# Shaping an antibody Fv against a Catellatospora CBM2 domain-containing protein

Target sequence: MISVRVRNTGTAPLAWTVRIQLPQGATVDGDWEADRSGQDGVWTFTPERGDLAPGASLTFGFIGRRGQGDFPVTCTVNGVACQAD

Starting Fv: VH: EVQLVESGGGLVQPGGSLRLSCAASGLTISSYAMSWVRQAPGKGLEWVSVFDKYGTTTNADSVKGRFTISRDNSKNTLYLQMNSLRAEDTAVYYCARIGPTGSFDVWGQGTTVTVSS VL: DIQMTQSPSSLSASVGDRVTITCRASQSTNGLLNWYQQKPGKAPKLLIYAIYYLQSGVPSRFSGSGSGTDFTLTISSLQPEDFAIYYCQEFDKRTRMYTFGPGTKVDIK

The target is a CBM2 domain-containing protein from Catellatospora. Binder residues carry H: for the heavy chain or L: for the light chain, and target residues have no prefix. Numbering is sequential along each chain.

The site combines hydrophobic side chains (M1, W32, I63) with charged ones (including D29, D31, E33 and R49). At the start, CDR-L2 covers M1 and I63, while L:L32 and H:T101 rest against W32. Salt bridges join H:D52 to R49, H:K53 to E33 and L:K93 to D31.

Each variant is built on the best design so far, the incumbent, and compared with it. All structures and outcomes here come from computation, not experiment.

## 1. L:N30Q and L:L32F

Changing N to Q at position L:30 and L to F at position L:32 sharply decreases predicted affinity. In the starting CDR-L1, L:N30 grazes D29, G30, D31 and R36, and L:L32 lies against W32. The variant cannot be placed reliably on the target, so its contacts are unknown. Two larger side chains may crowd this loop.

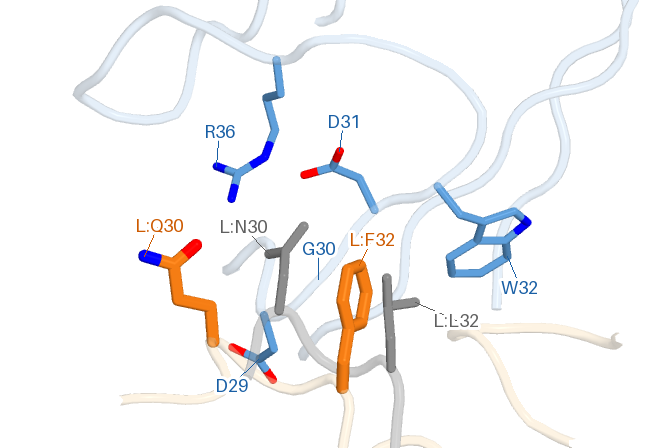
L:L32F and L:N30Q near D29, G30, D31, W32 and R36, with old side chains gray, new ones orange and target residues blue. The close-ups each come from a single predicted structure, whose polar contacts are dashed; the text goes by what most predictions agree on, which may be fewer bonds.

## 2. H:G99Q and L:Y53L

With G to Q at position H:99 and Y to L at position L:53, computed binding goes up, and both changes are carried forward. H:99 has no lasting target contact in either form. Leucine keeps the tyrosine's hydrophobic packing with M1 and I63 but gives up its hydrogen bond to the M1 backbone.

Elsewhere, L:Y49 leaves M1, H:P100 meets E33, L:I51 meets D29, and L:K93 gains a salt bridge to D35. The interface may settle into a better fit, though neither change can be credited alone.

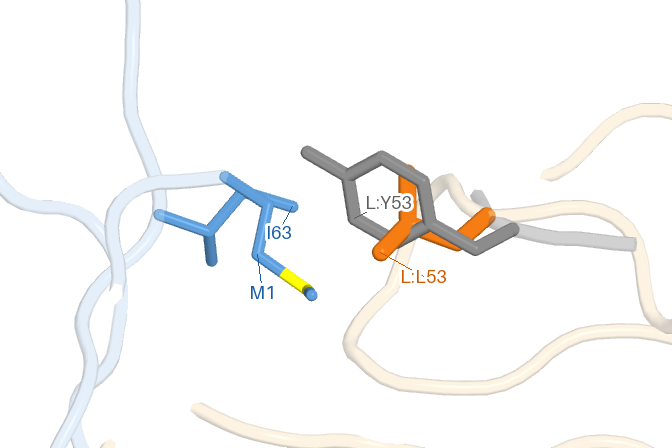
L:Y53L beside M1 and I63.

## 3. L:N30L and L:L32R

Together, N to L at position L:30 and L to R at position L:32 are predicted to destabilize the complex. In the incumbent, L:N30 hydrogen-bonds to the D31 backbone, which leucine only brushes. Arginine at L:32 trades packing against G30 and W32 for a salt bridge to D31 and a hydrogen bond to its backbone. These polar links apparently do not repay what is lost.

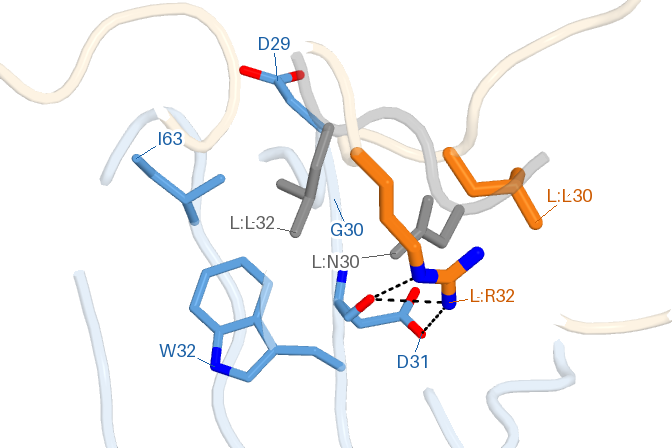
L:L32R and L:N30L with D29, G30, D31, W32 and I63.

## 4. L:A50M and L:Y52K

This variant changes A to M at position L:50 and Y to K at position L:52, and computed binding goes down steeply. L:A50 only skims I63, whereas L:Y52 lies against D29 and I63 and hydrogen-bonds to D29. No dependable binding arrangement emerges afterward. Lysine could in principle pair with D29, but losing the ring, adding bulk at L:50, or both may spoil the fit.

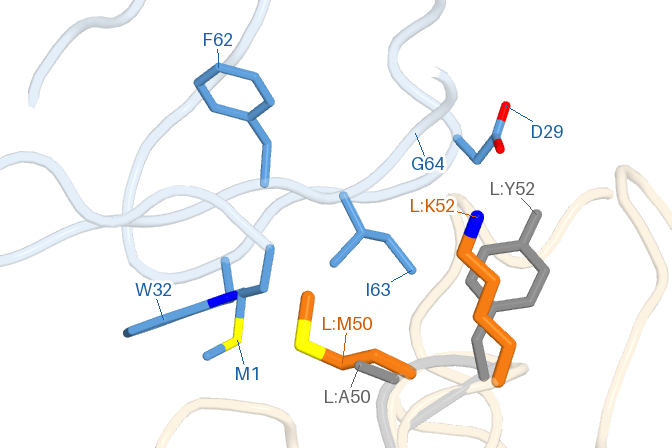
L:A50M and L:Y52K amid target residues including M1, D29, W32 and I63.

## 5. H:P100Y and L:Y52N

After P to Y at position H:100 and Y to N at position L:52, predicted affinity decreases greatly. Beforehand, the proline touches E33 and the tyrosine spans D29 and I63. The new complex is too uncertain to interpret. Asparagine is probably too short to cover the same span, and removing proline may also reshape CDR-H3.

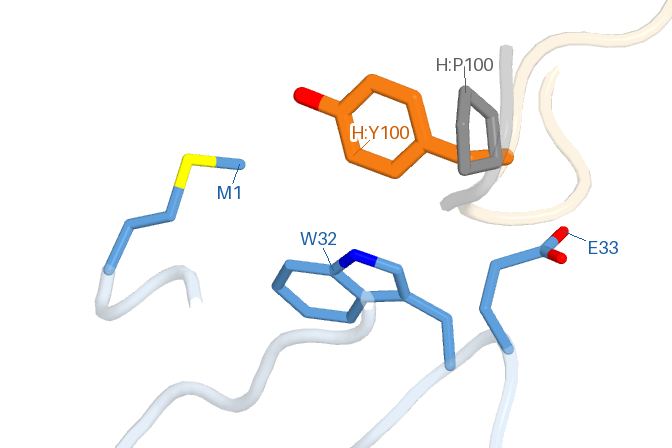
H:P100Y with M1, W32 and E33.

## 6. H:G102H and H:S103D

The pair G to H at position H:102 and S to D at position H:103 is predicted to stabilize the complex, and this variant becomes the incumbent. Neither original residue engages the target consistently. The histidine now just reaches E33, the aspartate makes no lasting contact, and H:P100 loses its packing with E33. These contacts do not explain the gain; an effect on the shape of CDR-H3 is possible.

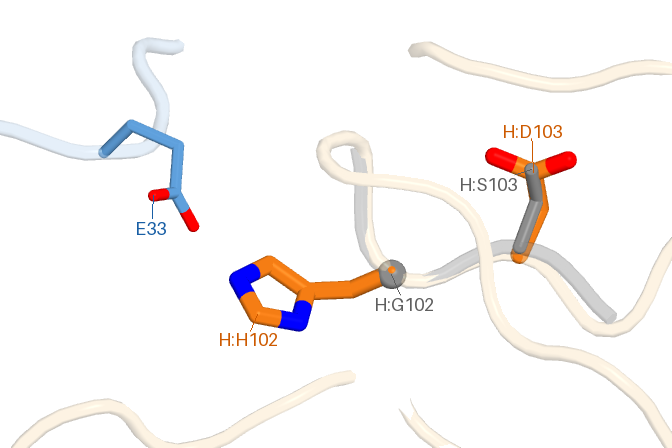
H:G102H and H:S103D shown with E33.

## 7. H:T101Y

Changing T to Y at position H:101 decreases predicted affinity. Threonine sits against W32, and tyrosine keeps that contact while also reaching M1. The added contact gives no obvious reason for a loss, though a compact side chain may fit more easily beside the tryptophan.

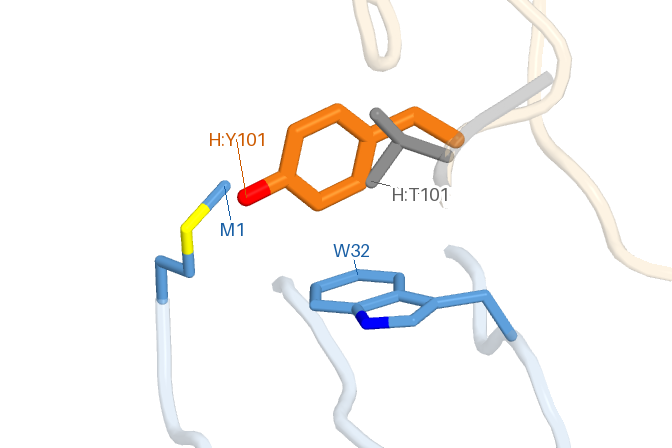
H:T101Y next to M1 and W32.

## 8. L:L32R

When L to R at position L:32 is tried alone, computed binding goes down. Arginine again forms a salt bridge with D31 and hydrogen-bonds to its backbone, this time keeping W32 but losing G30. Meanwhile L:K93 loses its own salt bridge to D31, L:N30 loses its backbone-to-backbone bond there, and L:I51 leaves D29.

The heavy chain gains contacts with W32 and E33, seemingly without compensating. Arginine appears to displace the existing partners of D31, a reminder that a nearby acid may already be satisfied.

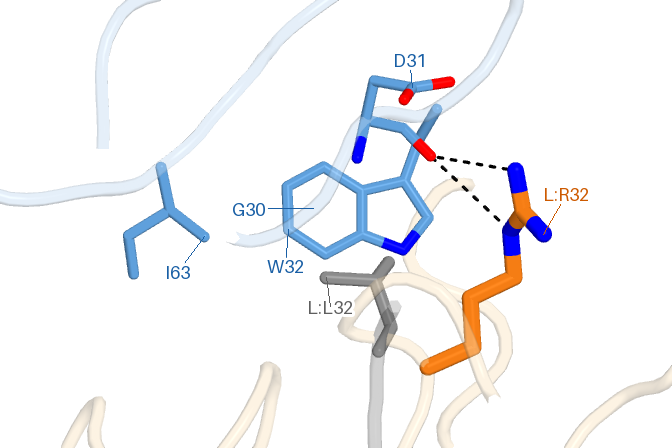
L:L32R among G30, D31, W32 and I63.

## 9. L:G31N and L:L32Y

Combining G to N at position L:31 with L to Y at position L:32 is predicted to destabilize the complex severely. Glycine lightly touches D29 and G30, while asparagine holds no contact. Tyrosine lies along G30, D31 and W32 and hydrogen-bonds to the backbone of the last two, but the backbone-to-backbone bond between L:N30 and D31 disappears. As with arginine, a larger residue may shift the loop, although losing glycine could also matter.

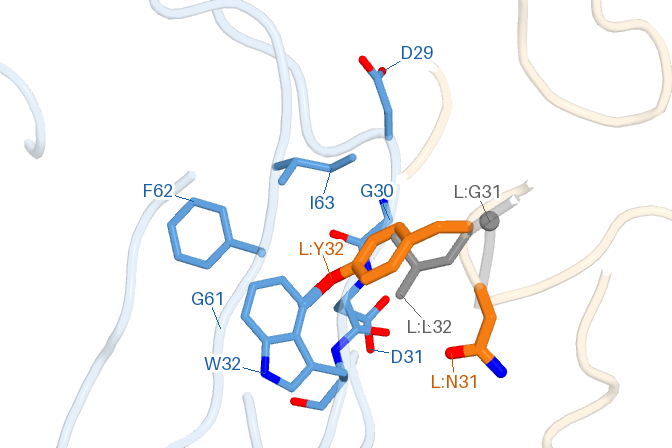
L:L32Y and L:G31N with target segments D29 to W32 and G61 to I63.

## 10. H:T101D and L:G31K

Here T to D at position H:101 accompanies G to K at position L:31, and predicted affinity decreases sharply. Aspartate keeps the W32 contact and adds M1, while lysine, like glycine, only skims D29 and G30. H:P100 gains packing with W32 and E33, but L:K93 loses salt bridges to D35 and E48. Those losses, or the cost of placing a carboxylate against hydrophobic residues, could account for the drop.

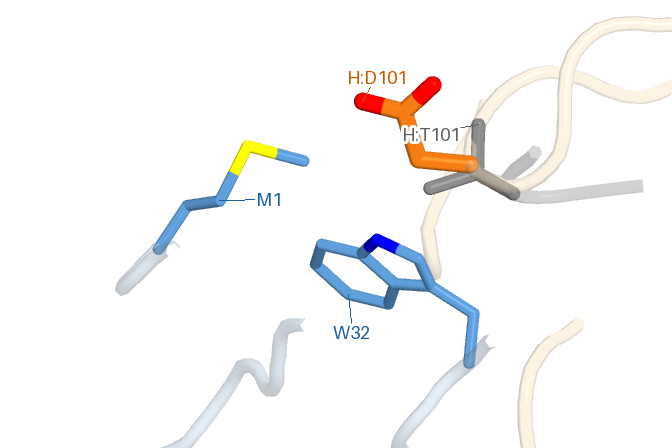
H:T101D beside M1 and W32.

## 11. L:L32A and L:Y52I

With L to A at position L:32 and Y to I at position L:52, computed binding goes far down. Alanine no longer reaches G30 or W32, and isoleucine retains I63 but loses both the packing and the hydrogen bond with D29. L:I51 also leaves D29, and L:N30 swaps its backbone-to-backbone bond with D31 for another hydrogen bond. New heavy-chain contacts with E33 seem unable to offset the light chain's reduced coverage.

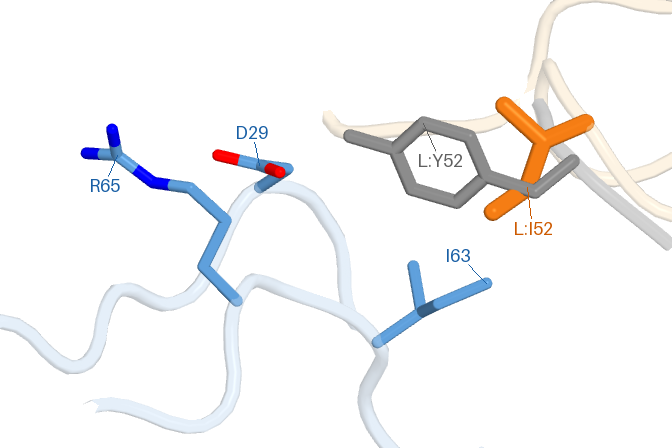
L:Y52I with D29, I63 and R65.

## 12. L:Y52F

The change Y to F at position L:52 is predicted to destabilize the complex. Phenylalanine preserves the ring's contacts with D29 and I63 but lacks the hydroxyl that hydrogen-bonds to D29. The salt bridge from L:K93 to D31 is lost too. Because only the hydroxyl is removed, this is good evidence that it contributes to the modelled interface.

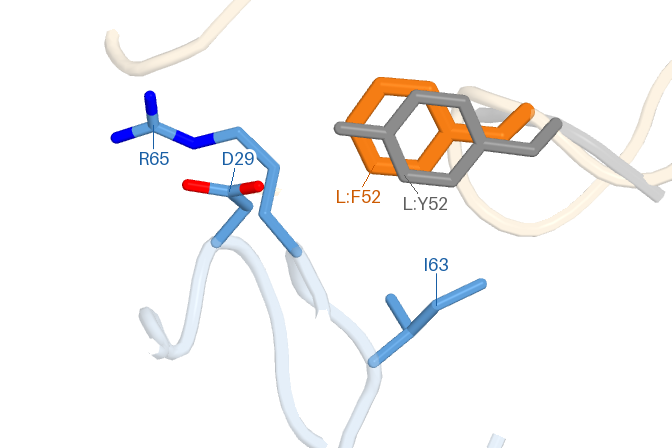
L:Y52F near D29, I63 and R65.

## 13. H:T56L

Changing T to L at position H:56 leaves predicted affinity about the same, so the incumbent stays. Threonine hydrogen-bonds to R49, whereas leucine hardly meets it, and H:K53 gains a salt bridge to E33. Either the hydrogen bond is worth little or the two effects cancel.

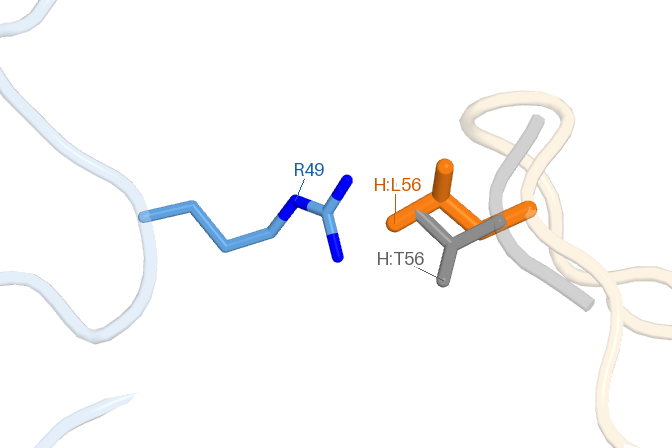
H:T56L beside R49.

## 14. L:N30G

On changing N to G at position L:30, predicted affinity increases, and the glycine is carried forward. The backbone-to-backbone bond with D31 survives, while the asparagine's additional hydrogen bond goes, as does the salt bridge from L:K93 to D35. The contacts alone do not account for the gain. Glycine's conformational freedom may let the loop meet the target backbone with less strain.

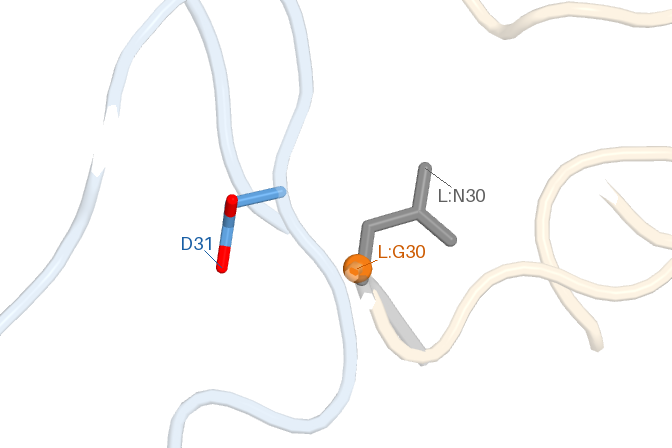
L:N30G next to D31.

## 15. H:P100V

With P to V at position H:100, computed binding is essentially unchanged, and proline is retained. Proline has only glancing contact with W32 and E33, while valine settles against W32. The extra hydrophobic contact seems to bring no net benefit.

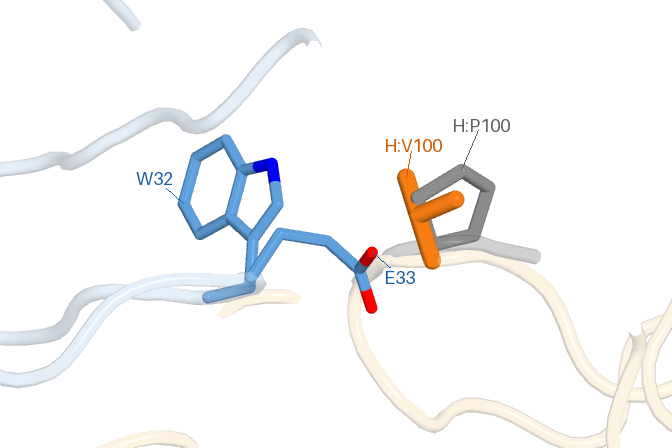
H:P100V with W32 and E33.

## 16. L:L53M

After L to M at position L:53, predicted affinity holds about level, and the incumbent remains. Leucine contacts both M1 and I63; methionine keeps only I63, and L:S67 now meets D29. This position appears to accept either of these nonaromatic hydrophobic side chains.

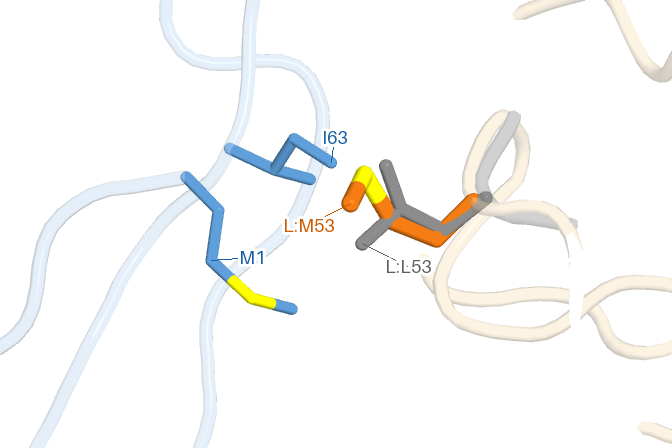
L:L53M near M1 and I63.

## The best design and what the target wants

The overall best is variant 14: VH: EVQLVESGGGLVQPGGSLRLSCAASGLTISSYAMSWVRQAPGKGLEWVSVFDKYGTTTNADSVKGRFTISRDNSKNTLYLQMNSLRAEDTAVYYCARIQPTHDFDVWGQGTTVTVSS VL: DIQMTQSPSSLSASVGDRVTITCRASQSTGGLLNWYQQKPGKAPKLLIYAIYLLQSGVPSRFSGSGSGTDFTLTISSLQPEDFAIYYCQEFDKRTRMYTFGPGTKVDIK

It carries H:G99Q, H:G102H, H:S103D, L:N30G and L:Y53L. Its predicted affinity is far above that of the starting Fv, and its interface is modelled with confidence.

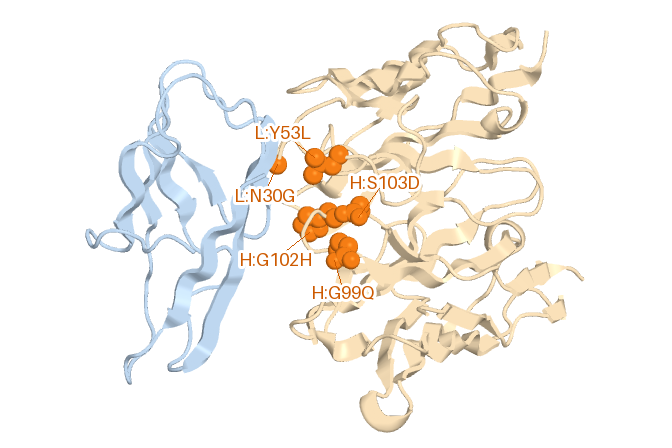
The whole final complex, with the target pale blue, the binder pale orange and side chains that differ from the start as orange spheres.

The predictions favor a light chain that fits closely along D29 to W32. Glycine at L:30 bonds backbone to backbone with D31, and leucine at L:32 gives medium-sized hydrophobic cover to G30 and W32. At L:52, tyrosine supplies both a ring against D29 and I63 and a hydroxyl for D29. Beside it, L:I51 rests on D29 and leucine at L:53 covers M1 and I63, with methionine a comparable alternative.

In the heavy chain, the predictions favor compact, neutral threonine at H:101 against W32, along with the H:H102 and H:D103 pair, whose role is unexplained. The remaining contacts, whose positions were never varied, are largely polar. H:D52 pairs with R49, L:K93 with D31 and L:R96 with E48, although L:R96 also lies near the like-charged R49. H:Y54 hydrogen-bonds to E33 and leans on R49.

The predictions argue against arginine at L:32, tyrosine at H:101 and removal of the L:52 hydroxyl. Aromatic residues or alanine at L:32, replacements for L:G31 and aspartate at H:101 also look unfavorable, though each was tried only alongside another change. Above all, they discourage adding a contact at the expense of the existing fit around D31 and W32.